Student: The target is a bacterial pyrrolysyl-tRNA synthetase, or possibly one domain of it. Its site spans strands, loops and a helix, and is rich in lysine and arginine.

Target: MDEKIKEVKKQKVVRYIFKNQRLFQLINKVKLWPSRSGTLHGVKSLENRGKTMVVTTHCGESFVAWDSKNSRSARWLRNRWCKNPCKKCKIPEWKLTKYSQTVFTDARK

Starting binder: HFELIKKRVKEQLKIFRNLLIKALKEEKDEEEREDIEDKIEDVEDFIEYIEEGKADKDILIIIVDIMLDMLEDTGLYDEVIEEFKKAQ

Computed backbone of the complex, before any changes:
């Protein structure tokens, strides 16, 4: 049993071992949202509702997200896996540059 | 059927939590241990949300989506499903 658990851990794709800010902090820092389609959206507003938040994009989408360290959105944002800026969001170049230069650091140290 | 779906999701979350706790006991790498602990925290929050009646349909969909992301990342999907089937 214990060896199978270790083997299962070895089978997962090793993501970044990265010190984990929650999704609300990440989005608030860069004002960008990584869609599952690989598109990067500009965040117009972000409303904290405790464990959840409401995200509104500049292209007019609004949805609820969980303030998690472990969601695909949080990991994709930290790892910069979304490469295509949404044209409708009209994300200014300075924001994309800021995102490319942002260090997602461990609040522990 | 919504109440039934909530019950099934909660059972799967509890199984996943137990597997994560077992994995944490065997993991010696500090950074991997922290990653597992973060997942356990989310799973426990999901269970609490469902038990407290705070999970409407939209929230439950979000919970399932994140659980599936974590199952993919950990490779524990088949184990959770197998244990869930045994409990039926």

Tutor: The binder meets that site through its second and third helices. All structures and binding outcomes here are predictions, not measurements. Replaced residues always belong to the binder, and the partners they touch belong to the target.

Student: The start is our working design. What about histidine in place of Ile66, which rests against the target's Trp66 and Ser71?

Tutor: Computed binding stays about level, so the replacement is dropped. The binder shifts, and histidine hydrogen-bonds to Ser68 and still touches Ser71, but contacts with Asn70 disappear. Gains and losses may cancel.

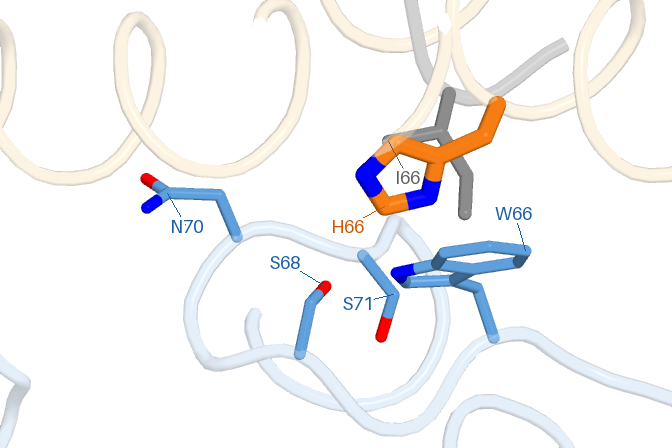
Histidine in place of Ile66 (old side chain gray, new orange), with target Trp66, Ser68, Asn70 and Ser71 in blue. Here and below, any dashes link polar atoms that lie close in one sampled model; the description keeps to bonds found in a majority of the models.

Student: Next come valine in place of Ala23, tyrosine in place of Glu31, leucine in place of Lys39 and methionine in place of Gly75. Glu31 grazes Lys19 and Lys39 grazes Asn70; the others have no lasting partner.

Tutor: This variant is predicted to bind more weakly, with no dependable placement on the target. Such sparse contacts don't explain why.

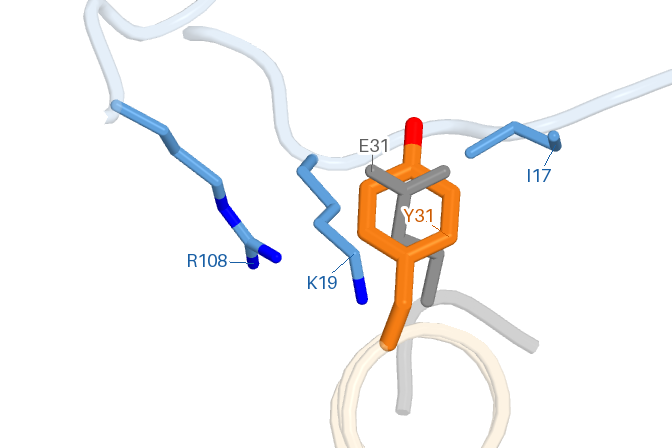
Tyrosine in place of Glu31, with target Ile17, Lys19 and Arg108.

Student: And histidine in place of Leu4, arginine in place of Glu34, methionine in place of Phe46 and histidine in place of Ile66? The first two make no stable contact. Phe46 and Ile66 lie against the target's Trp66, and Ile66 also meets Ser71.

Tutor: The modelled interaction gets stronger, and this becomes the working design. Met46 and His66 retain those partners, while His4 and Arg34 remain unengaged. The binder shifts, bringing its Ile62 and Ile63 onto the target's Trp66. Fuller packing around that ring may help, but no single replacement can take the credit.

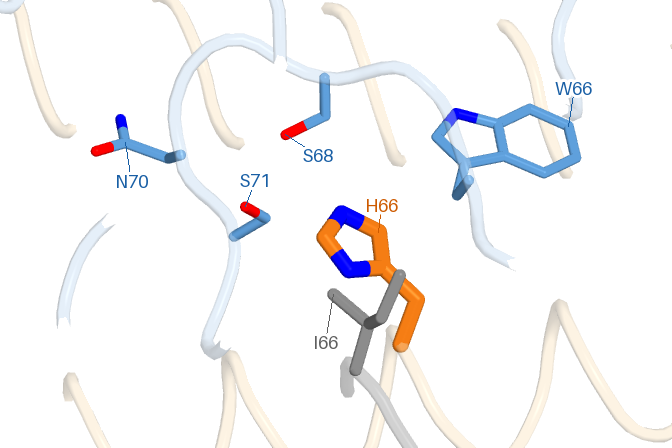
Histidine in place of Ile66, with target Trp66, Ser68, Asn70 and Ser71.

Student: What about tyrosine in place of His66 and glutamate in place of Asp69? His66 touches the target's Trp66 and Ser71. Asp69 lies against Arg72, hydrogen-bonds to its backbone and forms a salt bridge with Arg75.

Tutor: Computed binding goes down sharply, and the binder's position becomes uncertain. Both side chains grow, so either might crowd a close fit.

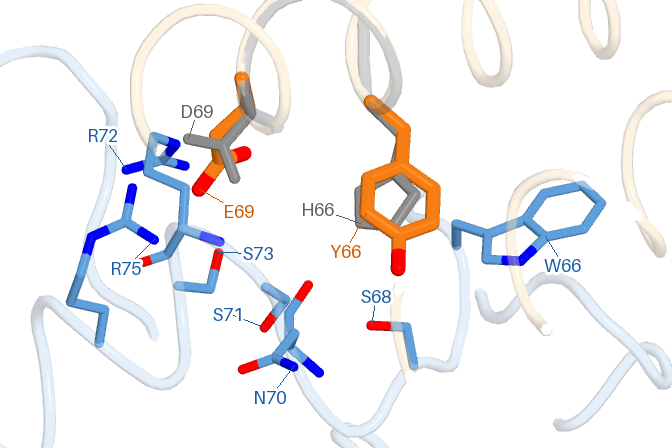
Tyrosine in place of His66 and glutamate in place of Asp69, overlaid on the earlier pose near target Trp66, Arg72 and Arg75.

Student: Suppose we put asparagine in place of Asp42, which hydrogen-bonds to Ser68, and arginine in place of Asp45, which forms a salt bridge with Lys51.

Tutor: The pair is predicted to bind much worse, without a reliable pose. Removing two negative charges and adding a positive one probably suits this basic surface poorly.

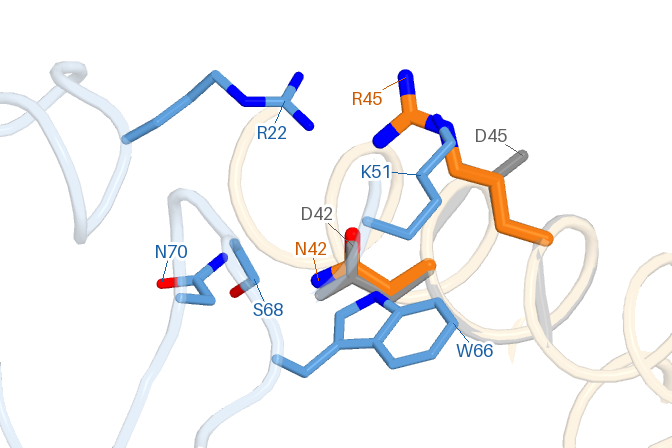
Asparagine in place of Asp42 and arginine in place of Asp45, overlaid on the earlier pose near target Lys51 and Ser68.

Student: Consider lysine in place of Glu31, serine in place of Asp45, phenylalanine in place of Met46 and glycine in place of Tyr49. Glu31 pairs with Lys19 near the like-charged Asp106, and Asp45 pairs with Lys51. Met46 and Tyr49 touch the target's Trp66, and Tyr49 also touches Lys51.

Tutor: The modelled interaction gets far weaker, and no clear arrangement emerges. Two salt bridges and an aromatic ring are removed together, and glycine can destabilize a helix, so several causes are plausible.

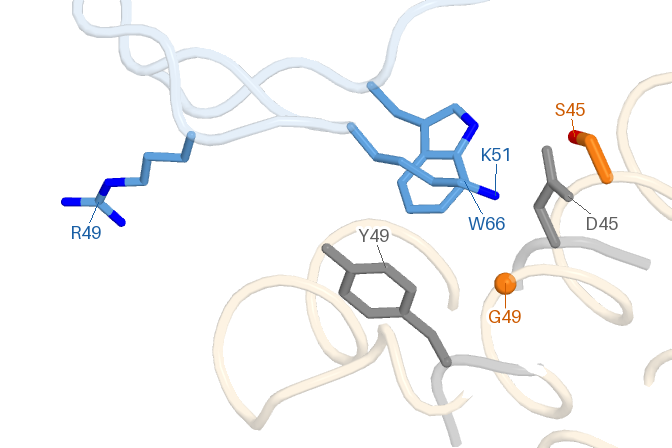
Serine in place of Asp45 and glycine in place of Tyr49, with target Arg49, Lys51 and Trp66.

Student: What does methionine in place of Asp45 do alone? The aspartate both nestles against Lys51 and pairs with its charge.

Tutor: Computed binding goes down steeply, leaving the pose unresolved. Methionine offers packing but no charge, which suggests the salt bridge matters.

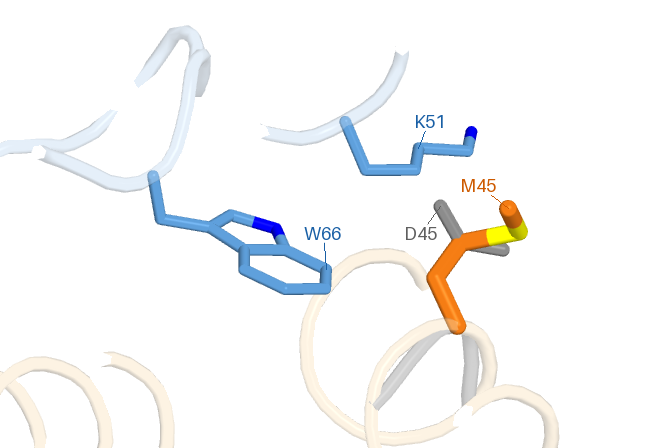
Methionine in place of Asp45, overlaid on the earlier pose near target Lys51 and Trp66.

Student: And phenylalanine in place of Tyr49, whose ring lies against the target's Lys51 and Trp66?

Tutor: It is predicted to bind worse. Phenylalanine keeps both partners, while contacts elsewhere rearrange. Only a hydroxyl is removed, which may suit this polar edge, but the contacts don't show why it would matter.

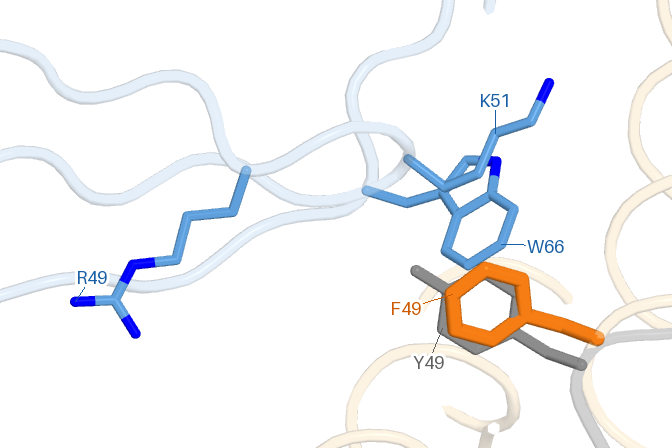
Phenylalanine in place of Tyr49, with target Arg49, Lys51 and Trp66.

Student: How about leucine in place of Ile62, which sits on the target's Val64, Ala65 and Trp66?

Tutor: The modelled interaction gets weaker. The binder shifts, and leucine keeps Val64 and Ala65 but loses Trp66. Leucine branches farther from the backbone than isoleucine, and that shape may fit this strand less well.

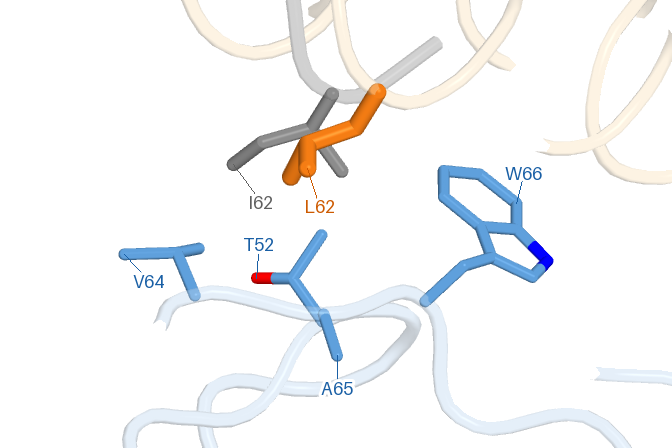
Leucine in place of Ile62, with target Thr52, Val64, Ala65 and Trp66.

Student: Now take tyrosine in place of Arg34, tryptophan in place of Asp35, serine in place of Met46 and histidine in place of Ile59. Arg34 has no regular partner, Asp35 brushes Lys19 and Asn70, Met46 touches the target's Trp66, and Ile59 skims Thr52.

Tutor: This set is predicted to bind far more weakly and has no trustworthy pose. Serine may leave Trp66 poorly covered, though the added rings could also interfere.

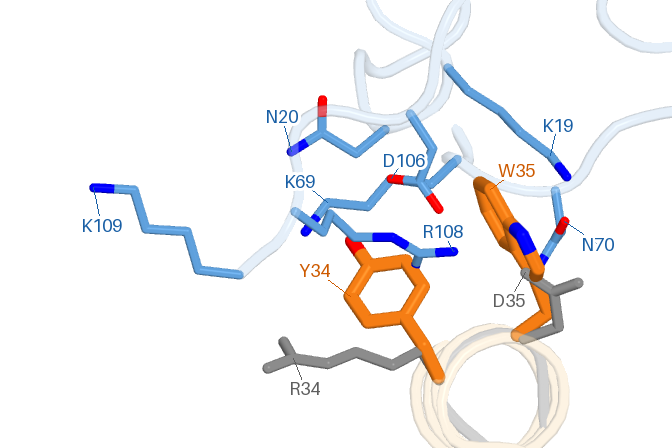
Tyrosine in place of Arg34 and tryptophan in place of Asp35, overlaid on the earlier pose near target Lys19 and Asn70.

Student: What about tryptophan in place of Met46, against the target's Trp66, with glutamate in place of Asp65, which pairs with Arg36?

Tutor: Computed binding goes down a long way, and the docking becomes ambiguous. Tryptophan may be too bulky here, but the longer acid could contribute too.

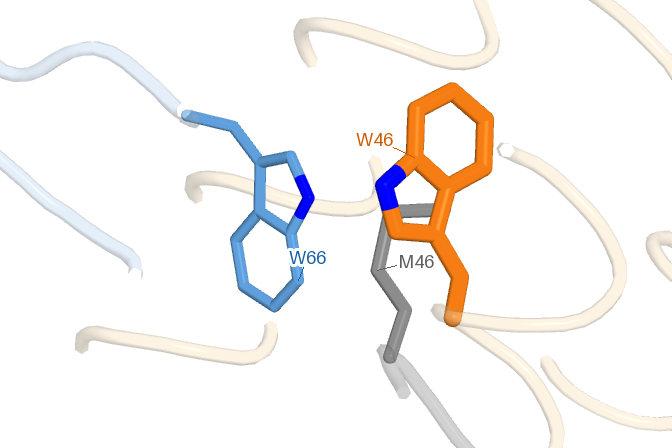
Tryptophan in place of Met46, with target Trp66.

Student: And tryptophan in place of Tyr49, beside the target's Lys51 and Trp66?

Tutor: It is predicted to bind more weakly. Both contacts survive, while the binder's Glu31 loses Lys19 and its Asp38 loses Lys69. With phenylalanine also falling short, an aromatic ring alone seems insufficient to match tyrosine.

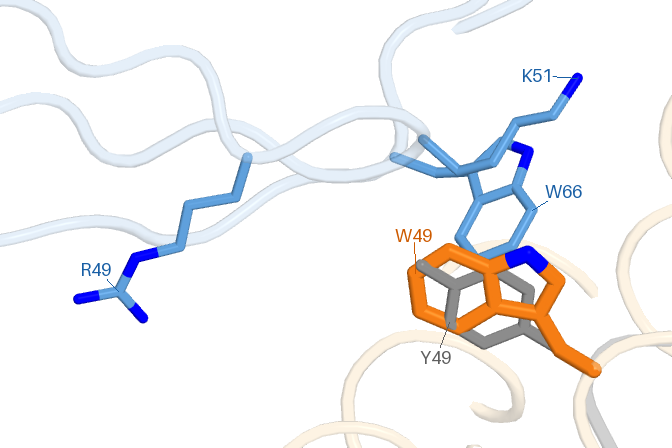
Tryptophan in place of Tyr49, with target Arg49, Lys51 and Trp66.

Student: Next is valine in place of Ile62, with phenylalanine in place of Asp73. Ile62 covers the target's Val64, Ala65 and Trp66, while Asp73 hardly reaches Arg75.

Tutor: The pair is predicted to bind more tightly and becomes the working design. Valine, branched like isoleucine, keeps all three partners. Phenylalanine lies against Arg75, and the binder's Lys39 and Asp42 gain hydrogen bonds to Asn70. Aromatic rings pack well against arginine, which may help, though the two replacements aren't separated.

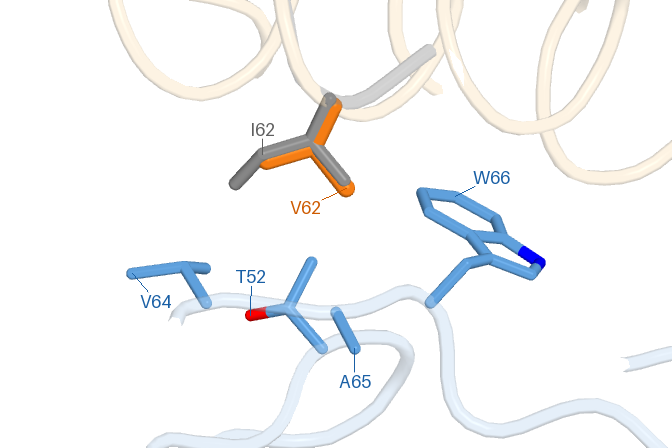
Valine in place of Ile62, with target Thr52, Val64, Ala65 and Trp66.

Student: What of glutamine in place of Glu31, methionine in place of Tyr49, phenylalanine in place of Asp65 and arginine in place of Glu72? Glu31 sits near Asp106, Tyr49 touches the target's Lys51 and Trp66, Asp65 pairs with its Arg36 and Arg72, and Glu72 has no persistent contact.

Tutor: The modelled interaction gets much weaker, with no convincing pose. Losing the tyrosine could be responsible, as could adding positive charge near the target's arginines.

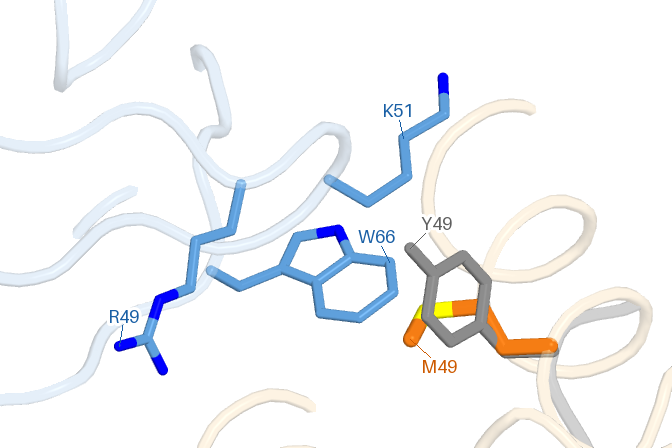
Methionine in place of Tyr49, overlaid on the earlier pose near target Arg49, Lys51 and Trp66.

Student: And isoleucine in place of Arg34, which has no lasting partner?

Tutor: Computed binding is essentially unchanged, so arginine stays. Isoleucine finds no partner either.

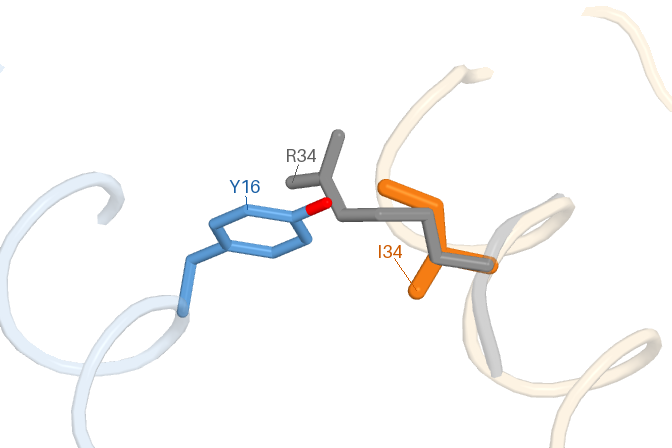
Isoleucine in place of Arg34 near target Tyr16, with the old binder overlaid on the new pose.

Student: Does aspartate in place of that unengaged Arg34 differ?

Tutor: It too is predicted to bind about as well, and is dropped. Aspartate makes no stable contact, so negative charge apparently gains little outside the interface.

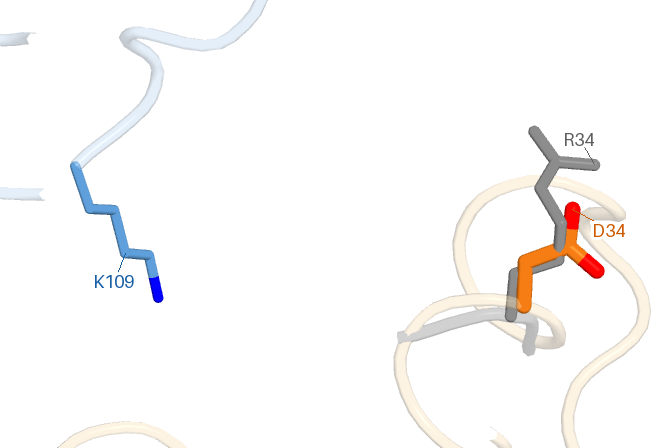
Aspartate in place of Arg34, with target Lys109.

Student: Consider methionine in place of Lys39, arginine in place of Lys57, isoleucine in place of His66 and aspartate in place of Phe73. Lys39 hydrogen-bonds to Asn70, and Lys57 is unengaged. His66 touches the target's Trp66 and Asn70 and hydrogen-bonds to Ser68, while Phe73 rests on Arg75.

Tutor: This variant is predicted to bind far worse. Methionine only grazes Asn70, and Arg57 remains unengaged. Isoleucine meets Trp66, Ser68 and Ser71 but cannot make the hydrogen bond. Asp73 gains a salt bridge with Arg75, yet the lost hydrogen bonds and ring packing may outweigh it.

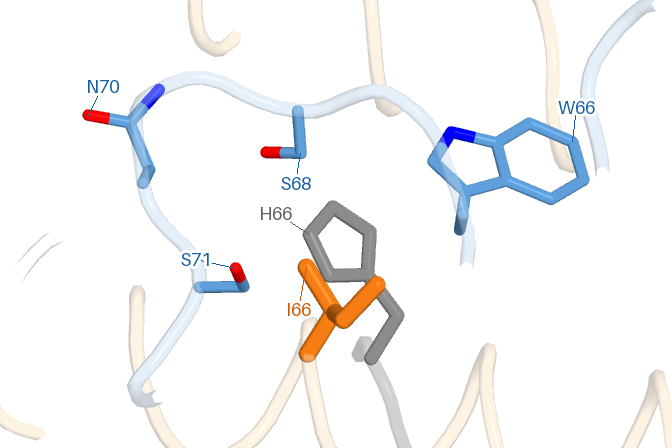
Isoleucine in place of His66, with target Trp66, Ser68, Asn70 and Ser71.

Student: What about threonine in place of Asp65, which forms salt bridges with the target's Arg36 and Arg72?

Tutor: Computed binding goes up greatly, making this the working design. Threonine only brushes Arg36, but the binder's Asp69 now pairs with Arg36 and gives up Arg75. Its Glu72 and Phe73 both engage the target's Arg72. A small neutral residue may free those arginines for better-placed partners.

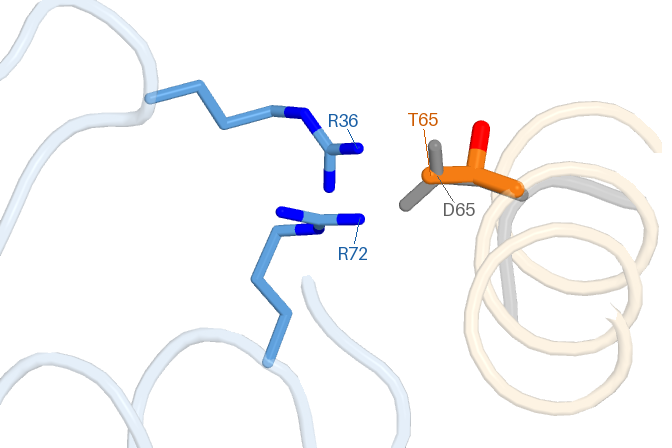
Threonine in place of Asp65, with target Arg36 and Arg72.

Student: And lysine in place of Tyr49, against the target's Lys51 and Trp66?

Tutor: The modelled interaction gets drastically weaker, and the pose is no longer well defined. Lysine removes the ring and probably repels Lys51.

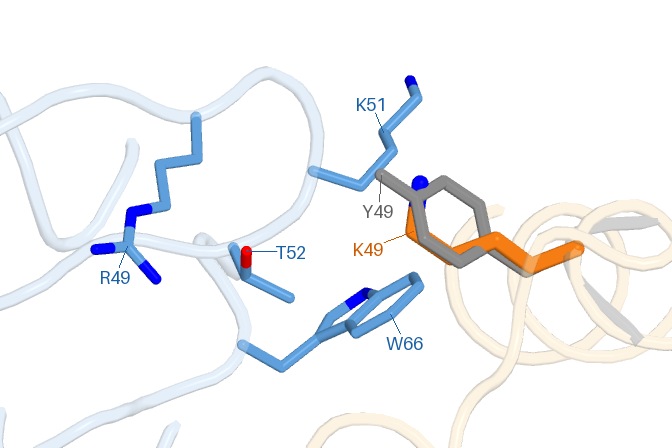
Lysine in place of Tyr49, overlaid on the earlier pose near target Arg49, Lys51 and Trp66.

Student: Which design comes out best?

Tutor: The one carrying His4, Arg34, Met46, Val62, Thr65, His66 and Phe73. It is predicted to bind far more tightly than the start, with a confidently modelled interface.

Final binder: HFEHIKKRVKEQLKIFRNLLIKALKEEKDEEERRDIEDKIEDVEDMIEYIEEGKADKDILIVIVTHMLDMLEFTGLYDEVIEEFKKAQ

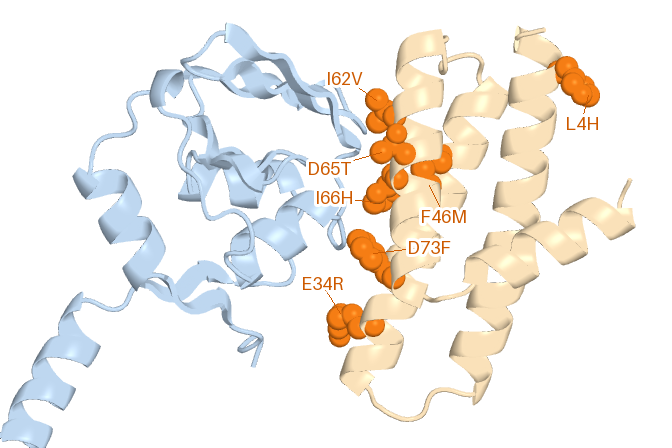
The final complex, with the target pale blue, the binder pale orange and side chains differing from the start as orange spheres.

Student: So what does this target want?

Tutor: The predictions favor close packing around the target's Trp66 from the binder's Met46, Tyr49, Val62, Ile63 and His66. Single replacements support tyrosine at 49 and an acid at 45, facing Lys51. Position 62 seems to prefer branching near the backbone. Support for histidine at 66, hydrogen-bonded to Ser68, and phenylalanine at 73, against the arginines, comes only from combined steps.

Around that core, the favored design places Glu41 by the target's Arg22, Asp42 by its Ser68, and Asp69 and Glu72 by its Arg36 and Arg72. Placement seems to matter more than total charge, since neutral threonine is preferred at 65 and position 34 is indifferent. The predictions argue against removing the acid at 45, leucine at 62, positive charge facing Lys51 and, less certainly, bulkier rings at 46 or 66.